# Antibody contacts on a lipoyl-binding domain, mutation by mutation

## The surface under the antibody

The antibody covers a mixed patch of its target: several neighbouring strands, the loops between them, and a short stretch of helix. Much of the patch is exposed backbone, with small side chains, a few acids and a few larger residues scattered through it. The heavy chain lies over most of the strands, while the light chain reaches the helix and nearby loops.

The target is a lipoyl-binding domain-containing protein from Roseobacteraceae. Both the structures and the changes in binding discussed here are computed, by a model that judges predicted interfaces; nothing has been measured.

Target sequence: MQTKRSQKAGGFTAMKEHVYITGTGERVRERGGLVEVGLSPEAQVALGDLLHFQSLKVGDRVKEGDRLFVVEGNLTAAEFYSPVDGYIDSVTGDPKISDWLVTLKPREM

Starting antibody, heavy and light variable domains: VH: QVQLQESGPGLVAPSQSLSITCTVSGFSLTNYLVNWVRQPPGKGLEWLGMIYLSGRTLYNSALKSRLSISKDNSKSQVFLKMNSLHTDDTARYYCARGEHQGLAYWGQGTTVTVSS VL: DIVLTQSPASLSASVGETVTITCRASGNIGKYLAWYQQKQGKSPQLLVYYASNLADGVPSRFSGSGSGTQYSLKINSLQPDDFGSYYCQHLLRLWTFGGGTKLEIK

The two are predicted to dock like this:
Amino acid sequence: MQTKRSQKAGGFTAMKEHVYITGTGERVRERGGLVEVGLSPEAQVALGDLLHFQSLKVGDRVKEGDRLFVVEGNLTAAEFYSPVDGYIDSVTGDPKISDWLVTLKPREM
Amino acid sequence: QVQLQESGPGLVAPSQSLSITCTVSGFSLTNYLVNWVRQPPGKGLEWLGMIYLSGRTLYNSALKSRLSISKDNSKSQVFLKMNSLHTDDTARYYCARGEHQGLAYWGQGTTVTVSS
Amino acid sequence: DIVLTQSPASLSASVGETVTITCRASGNIGKYLAWYQQKQGKSPQLLVYYASNLADGVPSRFSGSGSGTQYSLKINSLQPDDFGSYYCQHLLRLWTFGGGTKLEIK
Repeated sequence: MQTKRSQKAGGFTAMKEHVYITGTGERVRERGGLVEVGLSPEAQVALGDLLHFQSLKVGDRVKEGDRLFVVEGNLTAAEFYSPVDGYIDSVTGDPKISDWLVTLKPREM
Repeated sequence: QVQLQESGPGLVAPSQSLSITCTVSGFSLTNYLVNWVRQPPGKGLEWLGMIYLSGRTLYNSALKSRLSISKDNSKSQVFLKMNSLHTDDTARYYCARGEHQGLAYWGQGTTVTVSS
Repeated sequence: DIVLTQSPASLSASVGETVTITCRASGNIGKYLAWYQQKQGKSPQLLVYYASNLADGVPSRFSGSGSGTQYSLKINSLQPDDFGSYYCQHLLRLWTFGGGTKLEIK
């Protein structure tokens, strides 16, 4: 955990990352008002080497449970779903660049 | 409305090839995976293979040497070809679309009988 | 390749009973397991995905559970419409179906 520079122990307190696995196997991190979505460890094992990625586009609106992206691996392919209502904020789509393949901006209630 | 429909030859002689066409509607083959599954009479389901959005294919390892799956995205058709048929290949053949990490939509299937 | 062993292979039960069907995997499949119902002469229908999520339109008397190598489908208060065959399927690596369970009216 990285500490932020507001000093009680010689540094600033780092923001804690809230990482969880959804009921459909998405790995989710809530960070800086955004929701980042990647593959669970189980999904990474299942897919093997990742060969192709296809997602919704930046700016697209999603509801919780909508399909966000499909990953095609050398062992299998799988679909992954939105954990929240919101919009696609960014798409990385390459696990060699980032563990987080799609980032969402949650819609305020 | 999502629909899949298989069309095949019905009766085929041993040692010949089987060709089945799956025609889909209500979705694009550029956006969804399609699987082939068969069921011999009175027996269980056997997964044959799938075709990816990209056109890459995966096959059942026991049948891999005899199977070919392809598609034509513009015609909304997926094709199954199986070579060197045996009487054991007699089955109902299904195409199915994945969703929710399972096969949510199935065609009605087409029966293929391999007999002299 | 991962092998799925379903048990029992067949099961007789009365309307109103609760039954449990099991699916054992030869290796850890990480909840990538689906359940299907197939009625005589019909195409299979998805019941459960990712071990425990009900597919759309599936009655709440169906439930799936399990993790690792052990998975179960439970049907509470059987209805006449529930009789037929049930299959598990894993989605890890190459997809494989279990051998099936035939559920018959007693």

Antibody residues carry the prefix H: or L:, and residues without a prefix belong to the target. Numbering is sequential along each chain. Each candidate is built on the best design so far.

## CDR-H1 and CDR-H3 over the Ala77 to Glu79 strand

The first candidate carries H:Leu33Gln, in CDR-H1. With this mutation, the binder forms an interaction with the target that is predicted to be weaker than that of the starting design, which stays the best so far. H:Leu33 rests against Ala77, and the glutamine hardly touches it. Nearby, H:Tyr52 also loses its side-chain hydrogen bonds to the backbone of Gly73 and Thr76. A likely reason is that a polar side chain is a poor match for the small, nonpolar Ala77.

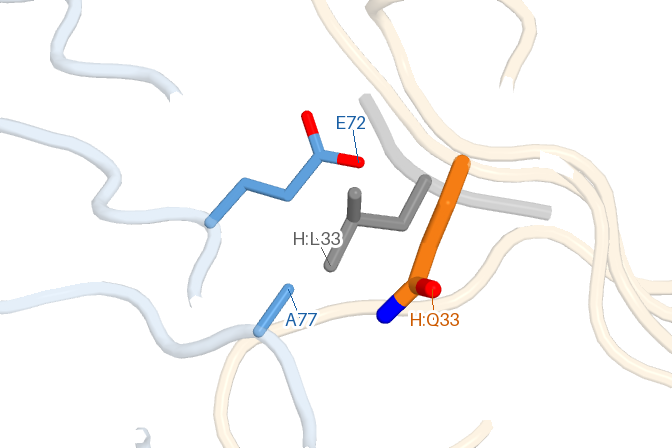
Close-up of H:Leu33Gln with target residues Glu72 and Ala77; the old side chain is gray, the new one orange and the target's residues blue. These views use one predicted model apiece and draw its polar contacts as dashes; the text counts only contacts that most of the models share.

Next comes H:Gly98Thr, in CDR-H3. The predicted interaction between the target and this variant benefits greatly, and it becomes the best design so far. Glycine has no side chain and makes only slight contact with Glu79. Threonine hydrogen-bonds to that acid, so the gain plausibly comes from giving Glu79 a partner it lacked.

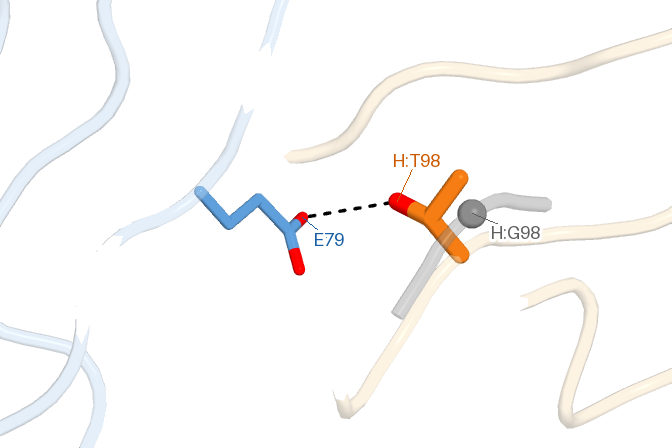
Close-up of H:Gly98Thr with target residue Glu79.

## CDR-H2 beside Glu72 and Thr76

The next candidate is H:Tyr52Arg, in CDR-H2. Predicted binding to the target under this mutation is impaired, so H:Gly98Thr remains the design to beat. H:Tyr52 packs against Glu72, Thr76 and Ala77, and its side chain hydrogen-bonds to the backbone of Gly73 and Thr76. Arginine gains a salt bridge with Glu72 but gives up both contacts with Thr76. One inference is that the salt bridge doesn't repay the cost of pulling a charged group out of water.

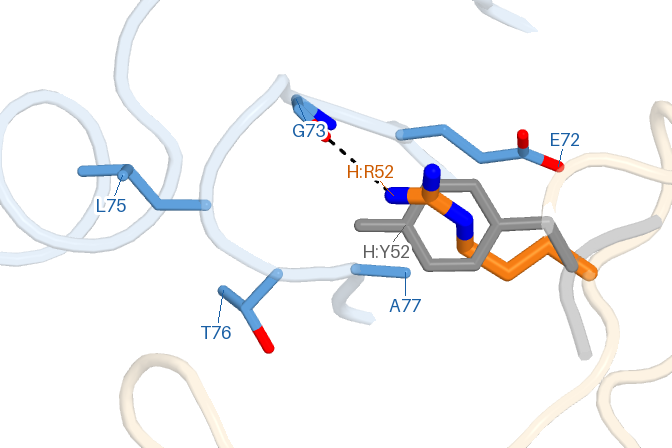
Close-up of H:Tyr52Arg with target residues Glu72, Gly73, Leu75, Thr76 and Ala77.

## CDR-H3 along Glu79 and Tyr81

Two CDR-H3 mutations arrive together here: H:His100Arg and H:Gln101Asn. Per the model, the pair probably enhances recognition of the target, and it is carried forward alongside H:Gly98Thr. H:His100 offers only a backbone hydrogen bond to Tyr81. H:Arg100 keeps that, adds a backbone hydrogen bond to Glu79, packs on Tyr81, and hydrogen-bonds through its side chain to the backbone of Gly65. H:Gln101 hydrogen-bonds to the backbone of Thr24 and Glu79; H:Asn101 drops Thr24 and settles against Ala78 and Glu79, with hydrogen bonds to Glu79 from both its side chain and its backbone. The added contacts fit the gain, but this candidate can't divide the credit.

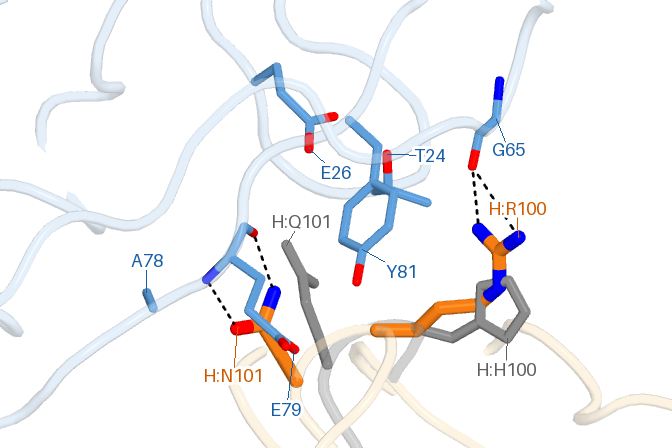
Close-up of H:Gln101Asn and H:His100Arg with target residues Thr24, Glu26, Gly65, Ala78, Glu79 and Tyr81.

H:Arg100Ala then tests one of those positions alone. The binder now forms an interaction predicted to be weaker than that of the best design so far, which is unchanged. The backbone hydrogen bonds to Glu79 and Tyr81 survive, but the packing on Tyr81 and the side-chain hydrogen bond to Gly65 are gone. Alanine is probably just too short to replace them, which suggests that the side chain at H:100 matters.

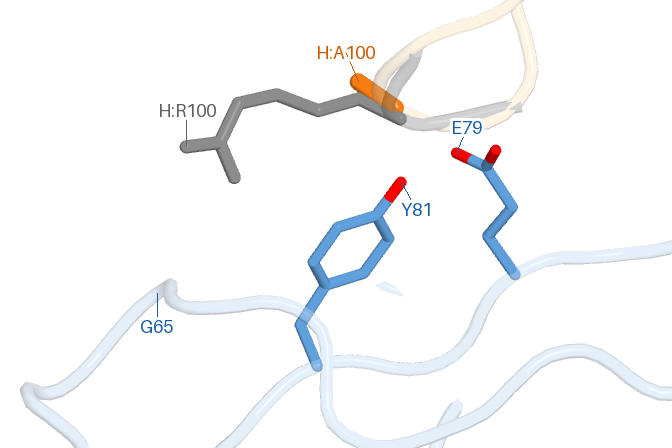
Close-up of H:Arg100Ala with target residues Gly65, Glu79 and Tyr81.

## CDR-H2 and CDR-H3, with CDR-L3 alongside

The next candidate pairs H:Tyr52Leu with H:Asn101His. The predicted interaction between the target and this variant suffers badly, and the best design so far stands. H:Leu52 touches only Glu72, losing Thr76, Ala77 and the hydrogen bonds to Gly73 and Thr76. H:His101 moves to Thr24, leaving Ala78 and Glu79, and H:Arg100 loses its backbone hydrogen bond to Glu79. Contacts disappear at both sites, so the pair alone doesn't say which mutation does the damage.

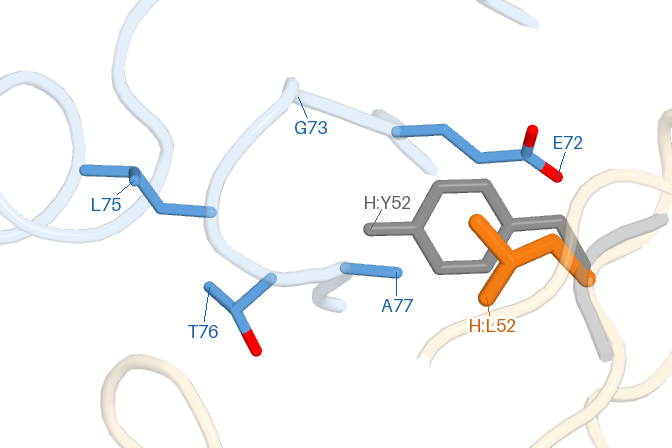
Close-up of H:Tyr52Leu with target residues Glu72, Gly73, Leu75, Thr76 and Ala77.

H:Arg100Met comes with L:Arg93Gln, in CDR-L3. Predicted binding to the target under these two is preserved, with no gain to carry forward. Methionine loses the hydrogen bond to Gly65 but still packs on Tyr81 and keeps both backbone hydrogen bonds. L:93 only grazes Leu75 and Thr76 before and after. Methionine's long, nonpolar side chain plausibly covers Tyr81 well enough to stand in for arginine, though the two mutations are judged together.

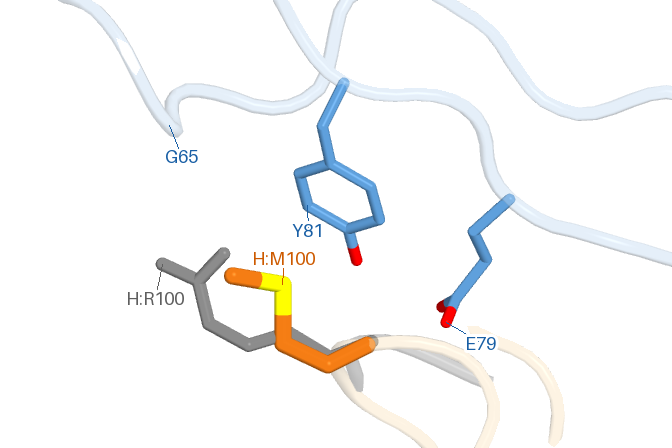
Close-up of H:Arg100Met with target residues Gly65, Glu79 and Tyr81.

Now H:Tyr52Phe, together with L:Leu94Phe in CDR-L3. Per the model, the pair probably leaves recognition of the target intact, and the best design so far is kept. Phenylalanine packs on Glu72, Thr76 and Ala77 just as tyrosine does, but without the hydrogen bonds to Gly73 and Thr76. L:94 has no steady contact with the target in either form. The retained aromatic packing may be enough here.

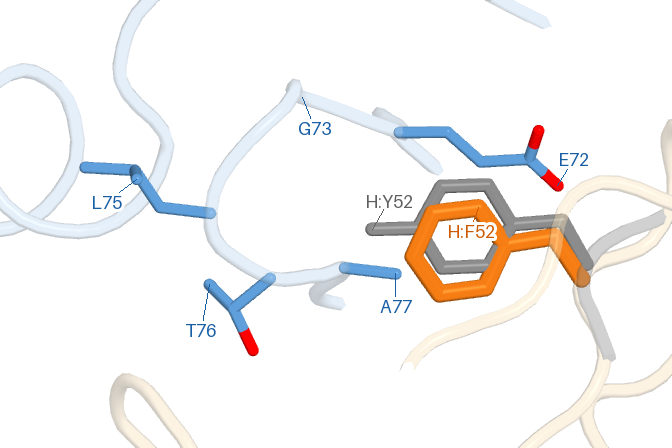
Close-up of H:Tyr52Phe with target residues Glu72, Gly73, Leu75, Thr76 and Ala77.

H:Asn101Tyr changes CDR-H3 alone. The binder forms an interaction predicted to be far weaker than that of the best design so far, so asparagine stays. The tyrosine side chain packs on Thr24 and hydrogen-bonds to the backbone of Thr24 and Glu79, while its own backbone bonds to Tyr81. Lost are the packing on Ala78 and Glu79, the backbone hydrogen bond to Glu79, and one from L:Leu91 to Thr76. The new contacts evidently don't compensate in the model; a bulky aromatic ring may simply be too large for a spot that suits asparagine.

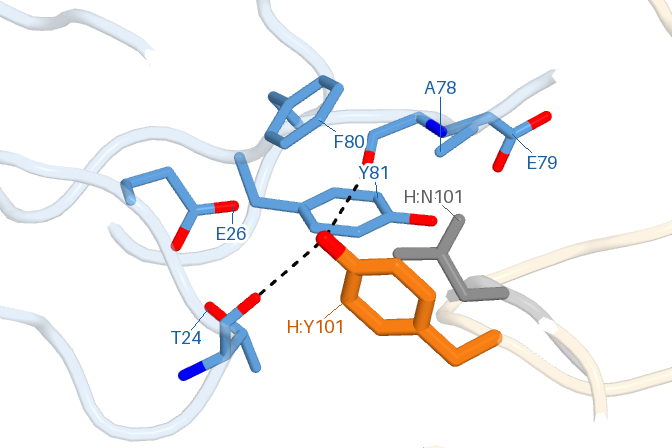
Close-up of H:Asn101Tyr with target residues Thr24, Glu26, Ala78, Glu79, Phe80 and Tyr81.

H:Tyr52Met is paired with L:Arg93Ser. The predicted interaction between the target and this variant is essentially unaffected, and nothing is carried forward. Methionine still packs on Glu72 and Ala77 but loses Thr76 and the hydrogen bonds. L:Ser93 gains a backbone-to-backbone hydrogen bond with Leu75, while H:Asn101 loses its packing on Ala78. These changes may offset one another, but the contacts don't settle it.

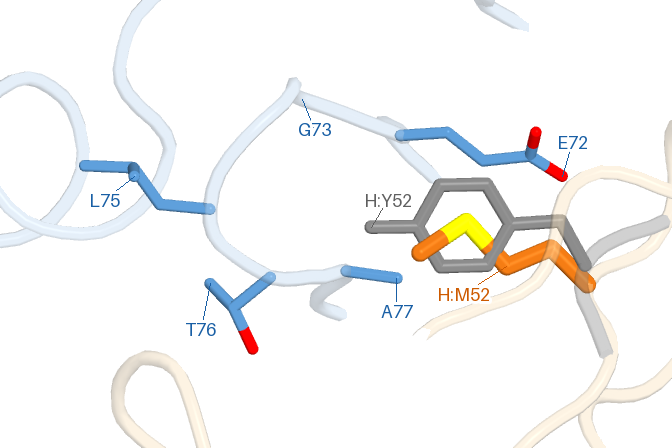
Close-up of H:Tyr52Met with target residues Glu72, Gly73, Leu75, Thr76 and Ala77.

## CDR-H1 near Gln54 and Arg67, with CDR-H3 and CDR-L1

This candidate joins H:Tyr32Gly, in CDR-H1, to H:Thr98Ile, in CDR-H3. Predicted binding to the target under the pair is preserved, and the best design so far doesn't change. H:Tyr32 packs on Arg67, and glycine has no steady contact there. H:Ile98 packs on Glu79 instead of hydrogen-bonding to it. H:Asn31 gains a hydrogen bond to Arg67, but H:Arg97 now sits near that like charge, and H:Asn101 loses its backbone hydrogen bond to Glu79. With gains and losses mixed, neither mutation can be called neutral by itself.

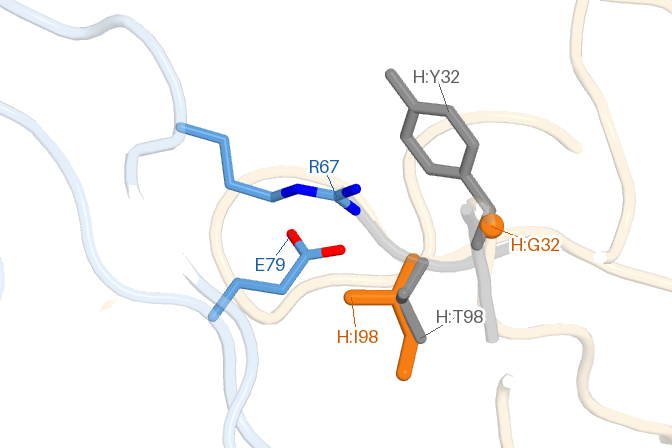
Close-up of H:Thr98Ile and H:Tyr32Gly with target residues Arg67 and Glu79.

H:Asn31Tyr is combined with L:Tyr32His, in CDR-L1. Per the model, this pair probably impairs recognition of the target severely, and it is dropped. H:Asn31 hydrogen-bonds to Gln54 through its side chain; tyrosine packs on Gln54 instead, keeping only the backbone hydrogen bond to Arg67. L:Tyr32 packs on Glu42 and Ala43 of the target's helix, which histidine hardly touches. L:Tyr49 does gain packing on Thr24, but H:Asn101 loses its backbone hydrogen bond to Glu79. Either mutation, or both, could be responsible.

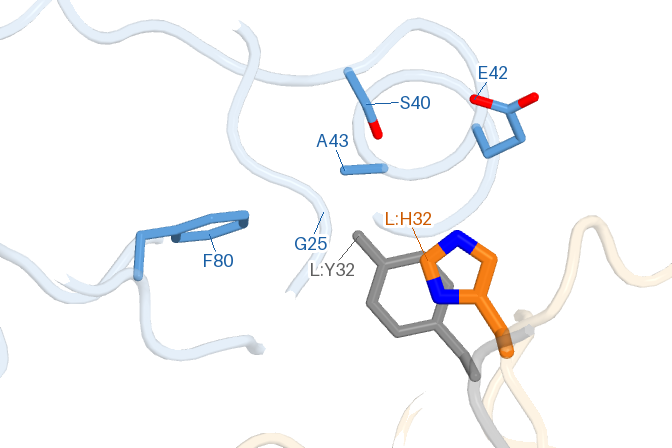
Close-up of L:Tyr32His with target residues Gly25, Ser40, Glu42, Ala43 and Phe80.

H:Asn31Gln follows, alone. The binder forms an interaction predicted to match that of the best design so far, which is retained. Glutamine keeps the side-chain hydrogen bond to Gln54 and the backbone one to Arg67. It carries the same amide group as asparagine on a slightly longer chain, which probably explains the even result.

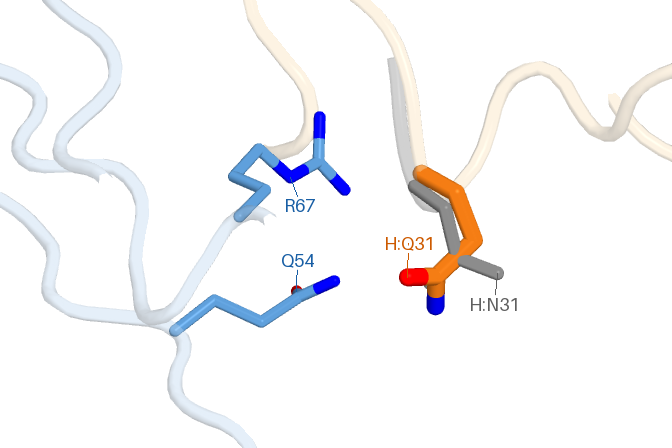
Close-up of H:Asn31Gln with target residues Gln54 and Arg67.

## CDR-H2 again, at H:52

H:Tyr52Phe now appears by itself. The predicted interaction between the target and this variant is about unchanged, and tyrosine stays in the best design so far. The packing on Glu72, Thr76 and Ala77 remains, and the hydrogen bonds to Gly73 and Thr76 go. With no second mutation present, the inference is firmer: those bonds add little in the model.

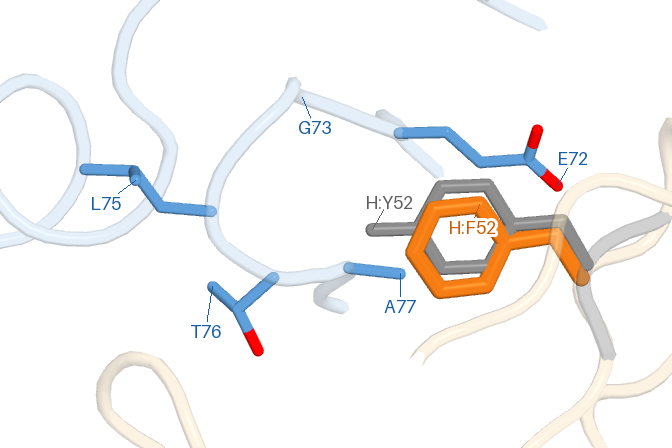
Close-up of H:Tyr52Phe with target residues Glu72, Gly73, Leu75, Thr76 and Ala77.

H:Tyr52Gly removes the side chain altogether. Predicted binding to the target is nonetheless preserved, with no improvement to carry forward. Glycine makes only slight contact with Glu72. Elsewhere, H:Leu58 comes to pack on Thr76 and L:Arg93 on Leu75, which may make up for part of the loss.

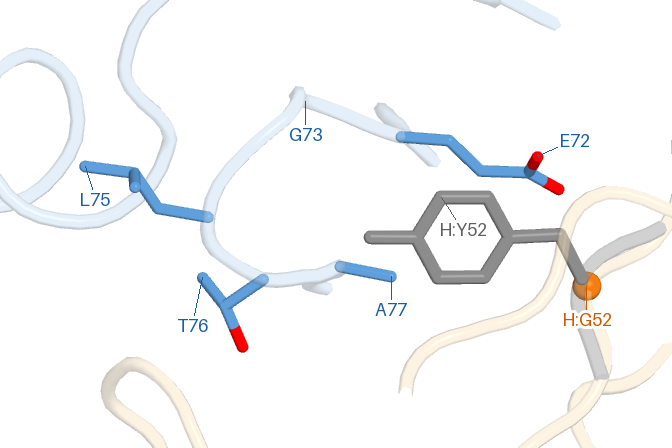
Close-up of H:Tyr52Gly with target residues Glu72, Gly73, Leu75, Thr76 and Ala77.

## What this target wants from a binder

The best design overall is the one with H:Gly98Thr, H:His100Arg and H:Gln101Asn, predicted to bind far better than the start: VH: QVQLQESGPGLVAPSQSLSITCTVSGFSLTNYLVNWVRQPPGKGLEWLGMIYLSGRTLYNSALKSRLSISKDNSKSQVFLKMNSLHTDDTARYYCARTERNGLAYWGQGTTVTVSS VL: DIVLTQSPASLSASVGETVTITCRASGNIGKYLAWYQQKQGKSPQLLVYYASNLADGVPSRFSGSGSGTQYSLKINSLQPDDFGSYYCQHLLRLWTFGGGTKLEIK

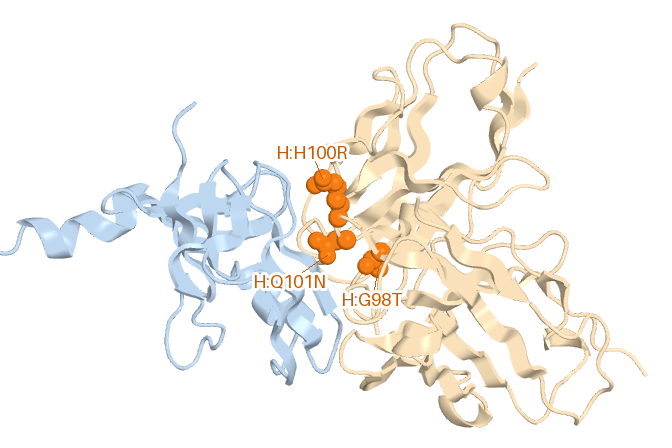
The whole final complex, with the target pale blue, the binder pale orange, and the side chains that differ from the start shown as orange spheres.

The predictions favor investing in CDR-H3, along Glu79 and Tyr81. At H:98, they favor a side chain that reaches Glu79 over bare glycine. Threonine does this with a hydrogen bond; isoleucine may serve too, but was seen only alongside another mutation. At H:100, they favor a side chain long enough to cover Tyr81. Arginine does so, methionine seems to, and alanine falls short. At H:101, compact, polar asparagine is favored, and tyrosine is best avoided. Histidine is suspect as well, though it was tested only with a change at H:52.

In CDR-H1, the predictions favor nonpolar leucine over glutamine at H:33, against Ala77. At H:31, they favor an amide side chain that can hydrogen-bond to Gln54, whether asparagine or glutamine. Tyrosine there is doubtful, as is histidine at L:32 over the helix, but those two were only tried together.

H:52 is the tolerant position. Phenylalanine and even glycine hold their own alone, and methionine does so in a pair, so the many contacts of tyrosine there overstate its importance. Arginine is the one to avoid, despite its salt bridge with Glu72. The broader lesson is that a longer list of contacts doesn't guarantee better predicted binding: what counts is which contacts change, and what is given up for them.